Substitutions in a minibinder against a bacterial N-acetyltransferase

The site on the gammaproteobacterial [ribosomal protein bS18]-alanine N-acetyltransferase posed a problem of mixed chemistry. Aromatic and aliphatic side chains lay among glutamates and arginines, so a binder had to cover nonpolar surface without leaving buried charges short of partners. All structures and outcomes here were computed, and none came from an experiment.

Target sequence: MSLSIANNLIIPLTQHDLPAIMQIERRAYDFPWTEKVFEDCLGGDYLCRGLYEKGELRAYAVLSIAVGECHILNVCVAPEFQGRGVASGFLLSLLDIARERQAEIVFLEVRASNIAALALYSKMGFSEIGRRNGYYRNGESREDALVLSLPLLS

Starting minibinder, 89 residues: MSEEEEAKERVKEFIERLLRRHGLEDARISLDEVEVEEEKEEDDDYVYYYFYVEVKVPKPIPFPFPFPYPPGGGFKTLVFRIRIRVKKR

Backbone model:
């Protein structure tokens, strides 16, 4: 049994998980979401899901699912587990949740420079629908966001 | 209705529903059927269609995604790539 499927459980996250989320978030991003943003999501009408394996948080996501649309607002795999198929498996599970919640389309935004994420999303069937010029910080400059969609039509 | 016509109608209805939810009934929709290499065109039960859909809005909108912390802004043109299958008749 590979590590990616042993004790693999995607569960709702709560405020108890906030320290583990922040420990990963701060390591994974140059411009992480703040703790306050995660607190608001965890207390709001968002789906916050995490992948725990052997008691360790390995990935997490924040989804907004309403009125036939799923927006993946944040999805992160802890750096030490990247490149091991964890992202693919986790994302597939999130898409299953979106389908179960009657989403007809999934949206996300990603830095134009994030080649690894773009490759993963393309493999899953996402395609670019638009570009937000200068959306993300990049030091003292700005970087474009690519807006991707995945229609879930059967 | 032919399989192709059914596929176009389902994609059009999907896009129109999406736009209506966002108050974009005035948007201009263009659908083009495309061929996608390395994708199957049919199996025993289904024919597969691929569409390039362009949606133009009269003024920039924050669709699809003004949440919760992006800068303001929006799009005048959206492009969707949609795969759909239709049961063979």
């Amino acid at each position: 049994m590979s590590l990616s499927i042993a004790n693999n459980l995607i569960i709702p996250l709560t405020q108890h998980d906030l320290p583990a989320i922040m420990q990963i978030e701060r390591r994974a991003y140059d411009f992480p979401w703040t703790e306050k943003v995660f607190e608001d999501c965890l207390g709001g009408d968002y789906l916050c899901r995490g992948l725990y394996e052997k008691g360790e948080l390995r990935a997490y996501a924040v989804l907004s699912i309403a009125v036939g649309e799923c927006h993946i607002l944040n999805v992160c795999v802890a750096p030490e587990f990247q490149g091991r198929g964890v992202a693919s498996g986790f994302l597939l599970s999130l898409l299953d949740i979106a389908r179960e919640r009657q989403a007809e389309i999934v949206f996300l935004e990603v830095r134009a420079s994030n080649i690894a994420a773009l490759a993963l999303y393309s493999k899953m069937g996402f395609s670019e629908i638009g570009r937000r010029n200068g959306y993300y910080r990049n030091g003292e400059s700005r970087e474009d966001a690519l807006v991707l969609s995945l229609p879930l039509l059967s | 209705m032919s399989e192709e016509e059914e596929a176009k109608e389902r994609v059009k209805e999907f896009i129109e529903r999406l736009l209506r939810r966002h108050g974009l009934e005035d948007a201009r929709i263009s659908l083009d059927e495309v061929e996608v290499e390395e994708e199957k065109e049919e199996d025993d039960d289904y024919v597969y269609y691929y569409f390039y859909v362009e949606v133009k809005v009269p003024k920039p909108i924050p669709f699809p995604f003004p949440f919760p912390y992006p800068p303001g802004g929006g799009f005048k043109t959206l492009v969707f790539r949609i795969r759909i299958r239709v049961k063979k008749r």

The binder met the target through its first helix, a long loop rich in proline and phenylalanine, and its third strand. Each round modified the best design so far, called the working design, and was compared with it.

Round 1 made R21F+F65I+P70V+V79A, which lowered predicted affinity. Binder Arg21, in the helix, had formed salt bridges with target Glu69 and Glu104 and a hydrogen bond to the backbone of target Val67, none of which a phenyl ring can supply. In the binder's loop, Phe65 had grazed the target and Pro70 had rested on target Tyr135, while binder Val79, in the strand, had shared a backbone hydrogen bond with target Ile129. The variant could not be placed reliably, so the lost charge was only a plausible cause.

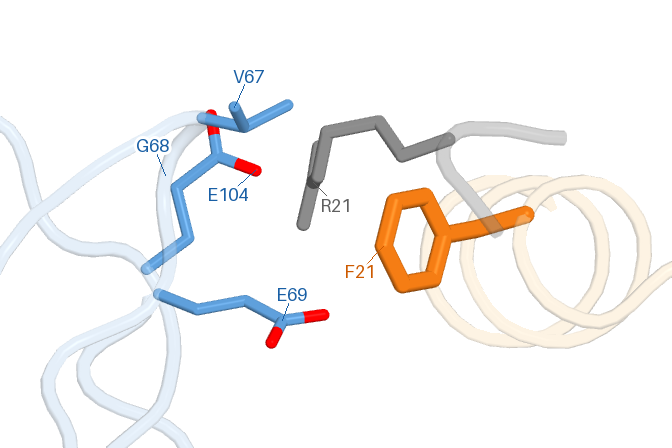
R21F beside target Val67, Glu69 and Glu104, with the old side chain gray, the new one orange and target residues blue. Only one of the repeated predictions is pictured each time, with dashes for its possible hydrogen bonds; some don't hold up in repeat predictions, and the text doesn't count them.

When the binder took on F14M+F65V+P70V+F80M in round 2, its predicted engagement was severely impaired. Binder Phe14, in the helix, had covered target Glu104, Ile105, Pro151 and Leu153, and binder Phe80, in the strand, had lain against target Ile105 and Ile129. Flexible methionines may fill this patch less well than flat rings, but two loop residues changed too, and there was no trustworthy pose to inspect.

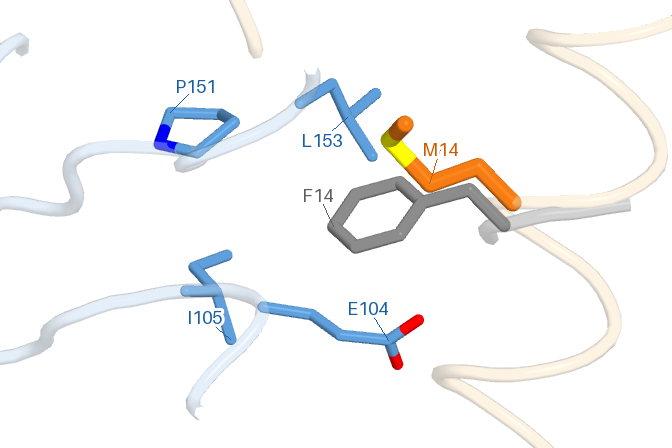
F14M laid onto the earlier design's pose, with target Glu104, Ile105, Pro151 and Leu153.

After F65P in round 3, the computed affinity was about the same. The binder's phenylalanine had only brushed target Leu73 and Arg132, whereas proline settled against target His71. Binder Leu18 also lost touch with target Phe107. The ring at position 65 seemed dispensable, but the starting sequence remained the working design.

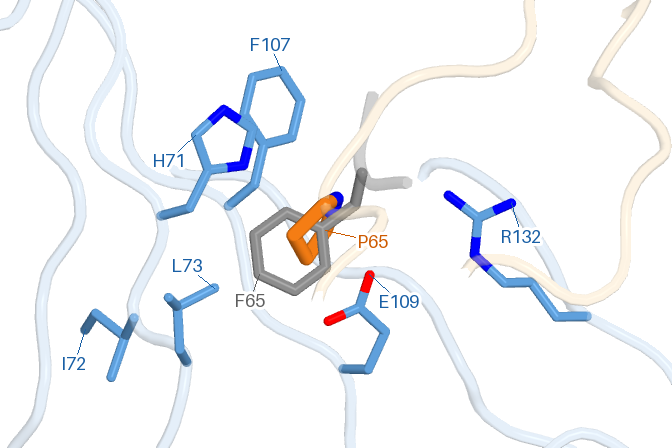
F65P with target His71, Leu73, Phe107 and Arg132.

Round 4 flagged T77E as making little difference to predicted affinity. Threonine and glutamate at this binder strand position both made only glancing contact with target Ile129, suggesting a spot too peripheral for the new charge to matter. The substitution was set aside.

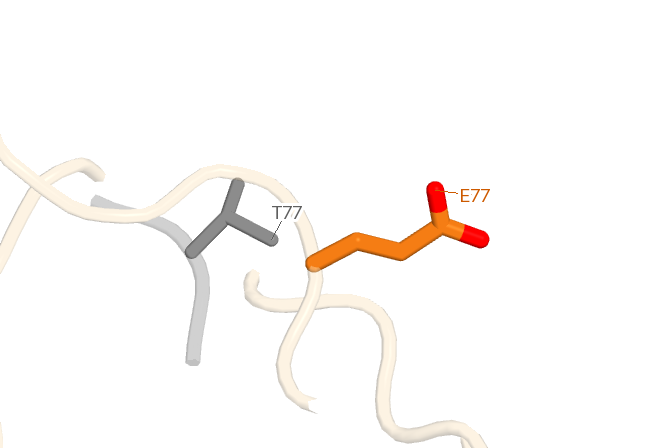
T77E, with no target residue near enough to be drawn.

Round 5 put F63L+F65P on the binder, and predicted binding rose sharply over the working design. Binder Leu63 kept the contact that phenylalanine had made with target Phe107, and its backbone gained a hydrogen bond to target Arg132. Binder Pro65 touched the target only lightly. Farther along the loop, Pro68 now met target Trp33 and Val37, and binder Tyr69 met target Tyr135. Some contacts were given up, including the backbone bond between binder Val79 and target Ile129.

Since F65P alone had been neutral, the gain pointed to F63L, by itself or in concert with the proline. The smaller side chain may have let the loop seat better. Both substitutions entered the working design.

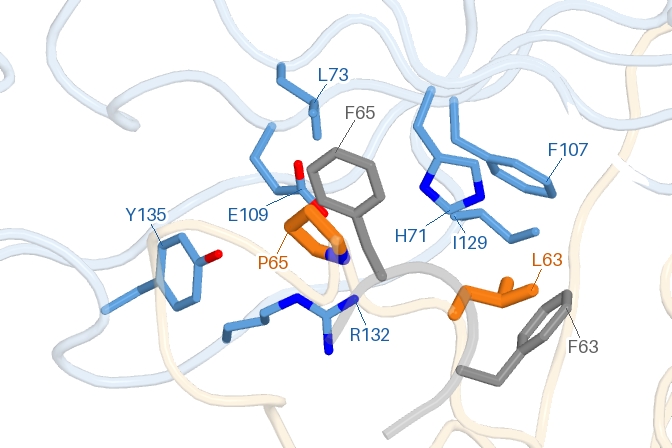
F63L+F65P with target His71, Phe107, Arg132 and Tyr135.

In round 6, F75T was predicted to weaken binding greatly. Binder Phe75, in the loop, had spread across target Gly130, Arg131, Arg132 and Val147, of which threonine reached only Gly130. Binder Val79 regained its backbone bond, but Phe80 and Ile82 on the same strand lost packing. A broad ring probably suited this position because it could lie over the glycine and the nonpolar stems of the arginines.

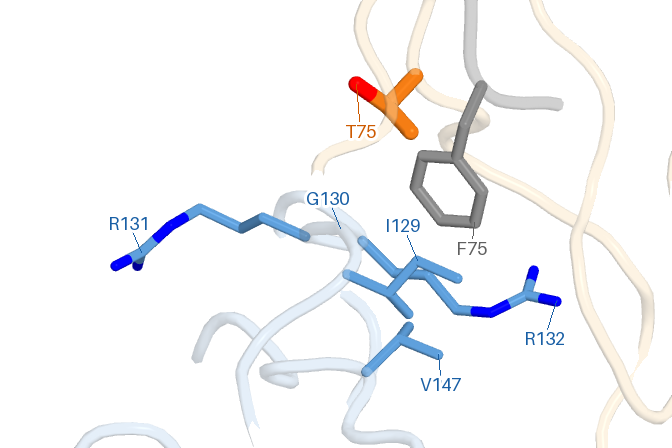
F75T with target Gly130, Arg131, Arg132 and Val147.

Round 7 introduced F67D+I84V, which lowered modelled affinity by a wide margin. Binder Phe67, in the loop, had nestled against target Val37, Cys41 and Tyr46, and binder Ile84, in the strand, against target Leu153. Stripping water from aspartate on such a nonpolar surface should be costly. Still, no dependable complex emerged, and the shorter valine could have contributed.

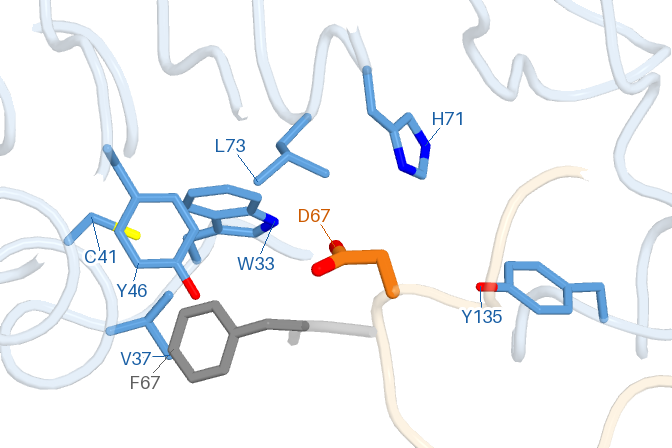
F67D with target Trp33, Val37, Cys41 and Tyr46.

With P68F in round 8, the binder's expected engagement was badly impaired. Binder Pro68 had leaned on target Trp33 and Val37, and the variant's placement was uncertain. Phenylalanine adds bulk and removes proline's backbone restraint, either of which might have disturbed the loop.

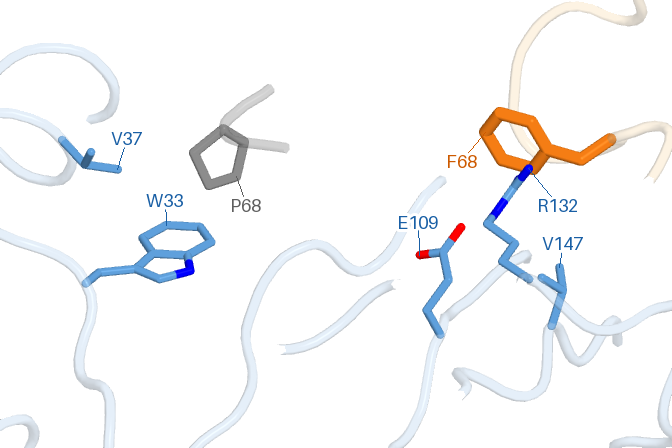
P68F laid onto the earlier design's pose, with target Trp33, Val37 and Arg132.

After P64G in round 9, the predicted affinity was higher. Neither proline nor glycine at this binder loop position did more than skim the target around His71 and Arg132. The gains appeared next door: the backbone of binder Pro62 formed a hydrogen bond with target Arg132, and binder Pro65 closed onto target His71 and Leu73, although binder Leu78 left target Ile129. Glycine allows backbone angles that proline forbids, which may have helped its neighbors fit. P64G was carried forward.

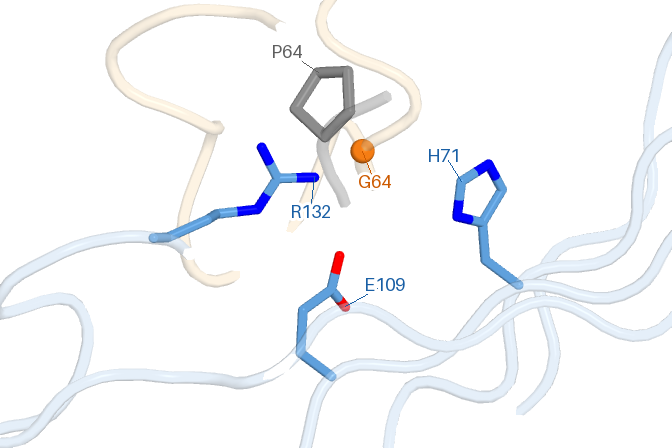
P64G with target His71, Glu109 and Arg132.

Round 10 flagged F14Y+L63T for a large predicted loss of affinity. Tyrosine added a hydroxyl where binder Phe14 had faced target Ile105, Pro151 and Leu153. Threonine put a shorter, polar group where binder Leu63 had contacted target Phe107 and Ile129. Either could have spoiled nonpolar packing, but without a credible pose or separate variants the cause stayed open.

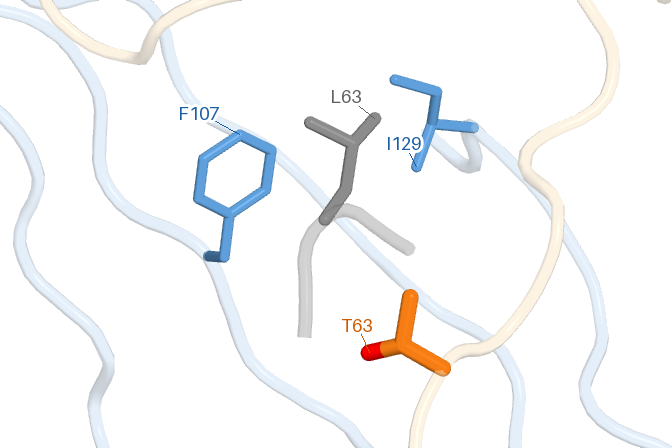
L63T laid onto the earlier design's pose, with target Phe107 and Ile129.

Round 11 placed R10L+R17I+P62H+G64I on the binder, and computed binding fell far below the working design. In the binder's helix, Arg10 had hydrogen-bonded to the backbone of target Ser154, and Arg17 had paired with target Glu104. Aliphatic side chains can do neither, and the loop changes may also have disrupted the approach to target Arg132. The modelled complex was too uncertain to distinguish these explanations.

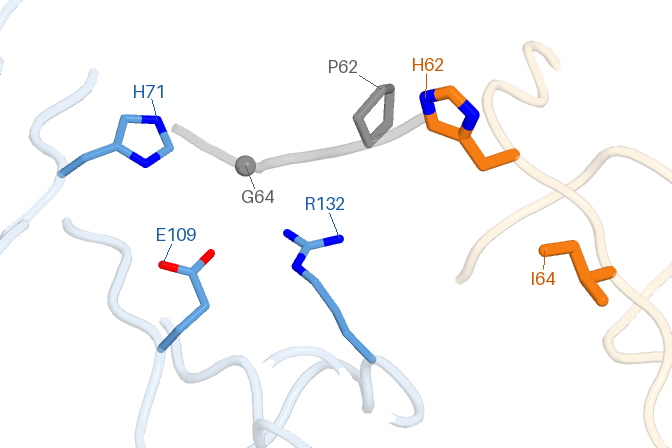
P62H+G64I laid onto the earlier design's pose, with target His71, Glu109 and Arg132.

In round 12, P68F, now on the design carrying Gly64, was again predicted to weaken binding greatly. Binder Phe68 kept proline's contact with target Trp33, reached target Leu73 and made a backbone hydrogen bond to target Tyr135. However, binder Phe67 came away from target Val37, Cys41 and Tyr46. The new ring apparently won its contacts at the expense of a more valuable neighbor.

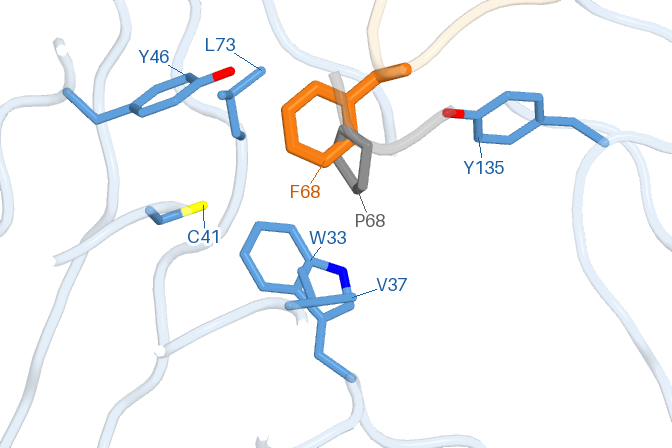
P68F with target Trp33, Val37, Cys41, Tyr46, Leu73 and Tyr135.

Round 13 made P62M+F67M, which cut predicted affinity steeply. Binder Met62 lacked the backbone bond that proline had made with target Arg132. Binder Met67 still touched target Cys41 but exchanged target Val37 and Tyr46 for Trp33 and Leu73. Binder Pro68 and Tyr69 also lost their holds on target Trp33 and Tyr135, respectively. The loop seemed to have shifted, though neither substitution could be blamed alone.

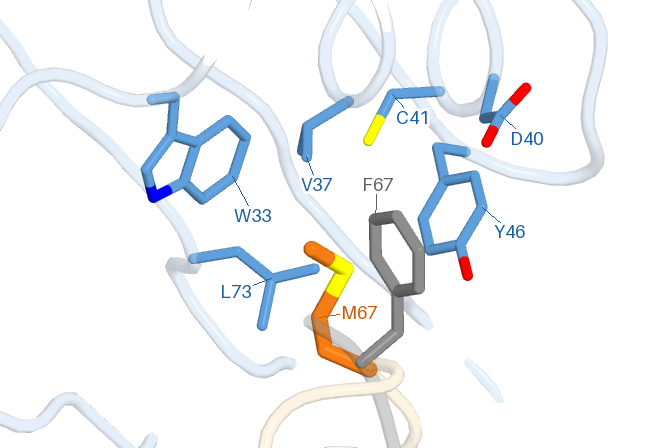
F67M with target Trp33, Val37, Cys41, Tyr46 and Leu73.

When the binder acquired P62Q+L63I+F80N+R81F in round 14, its modelled engagement was heavily impaired. Binder Gln62 lost the backbone bond to target Arg132, while binder Ile63 kept its own and stayed on target Phe107 but left Ile129. In the binder's strand, Asn80 traded packing against target Ile105 for a hydrogen bond to the backbone of target Glu128, and Phe81 only grazed target Ser127, where arginine had rested. The new polar contacts apparently failed to repay these losses.

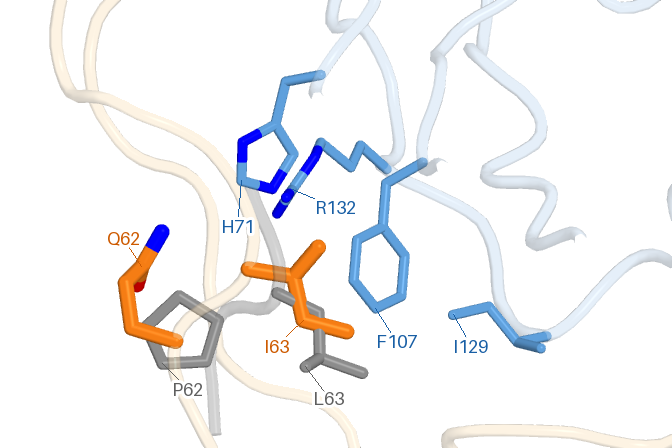
P62Q+L63I with target His71, Phe107, Ile129 and Arg132.

After E35K+T77E+V79S+R85P in round 15, the computed affinity was higher. In the binder's strand, Pro85 sat against target Ser154, which arginine had scarcely reached, while Arg81 lost its contact with target Ser127. Binder positions 77 and 79 stayed at the fringe near target Ile129, and binder loop position 35 had no consistent contact before or after. These small shifts did not clearly explain the gain. All four substitutions were kept.

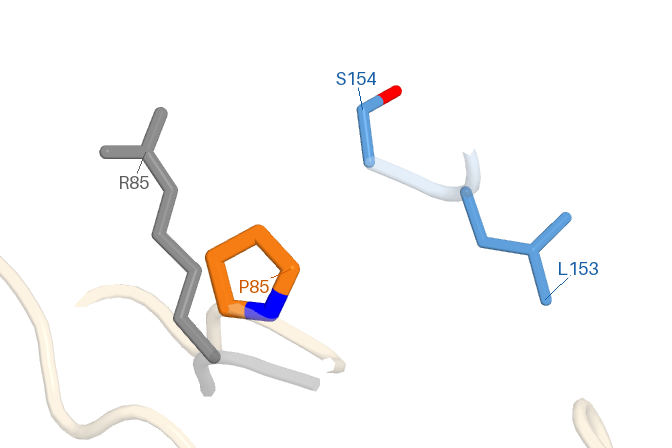
R85P with target Leu153 and Ser154.

The best design overall carried E35K+F63L+P64G+F65P+T77E+V79S+R85P. It was predicted to bind far better than the start, and its interface was modelled with confidence.

Final sequence: MSEEEEAKERVKEFIERLLRRHGLEDARISLDEVKVEEEKEEDDDYVYYYFYVEVKVPKPIPLGPPFPYPPGGGFKELSFRIRIPVKKR

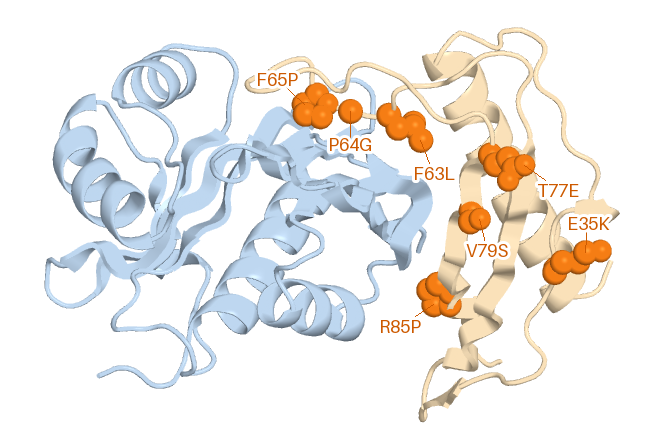
The whole final complex, with the target pale blue, the binder pale orange and side chains that differ from the start as orange spheres.

The predictions favored a binder loop fitted closely to the target: leucine at position 63 against target Phe107, flexible glycine at 64, and proline at 65 over target His71 and Leu73, with the backbone of binder Pro62 and Leu63 bonded to target Arg132. Single substitutions supported a broad aromatic side chain at binder position 75 and a compact proline at 68, leaving binder Phe67 on target Val37, Cys41 and Tyr46.

On the weaker evidence of combined substitutions, they also favored keeping the rings of binder Phe14 and Phe80 around target Ile105, and the helix arginines facing target Glu69 and Glu104. They argued against threonine at binder position 75 and phenylalanine at 68 and, more tentatively, against removing those salt bridges or replacing the nonpolar anchors with polar, charged or more flexible side chains.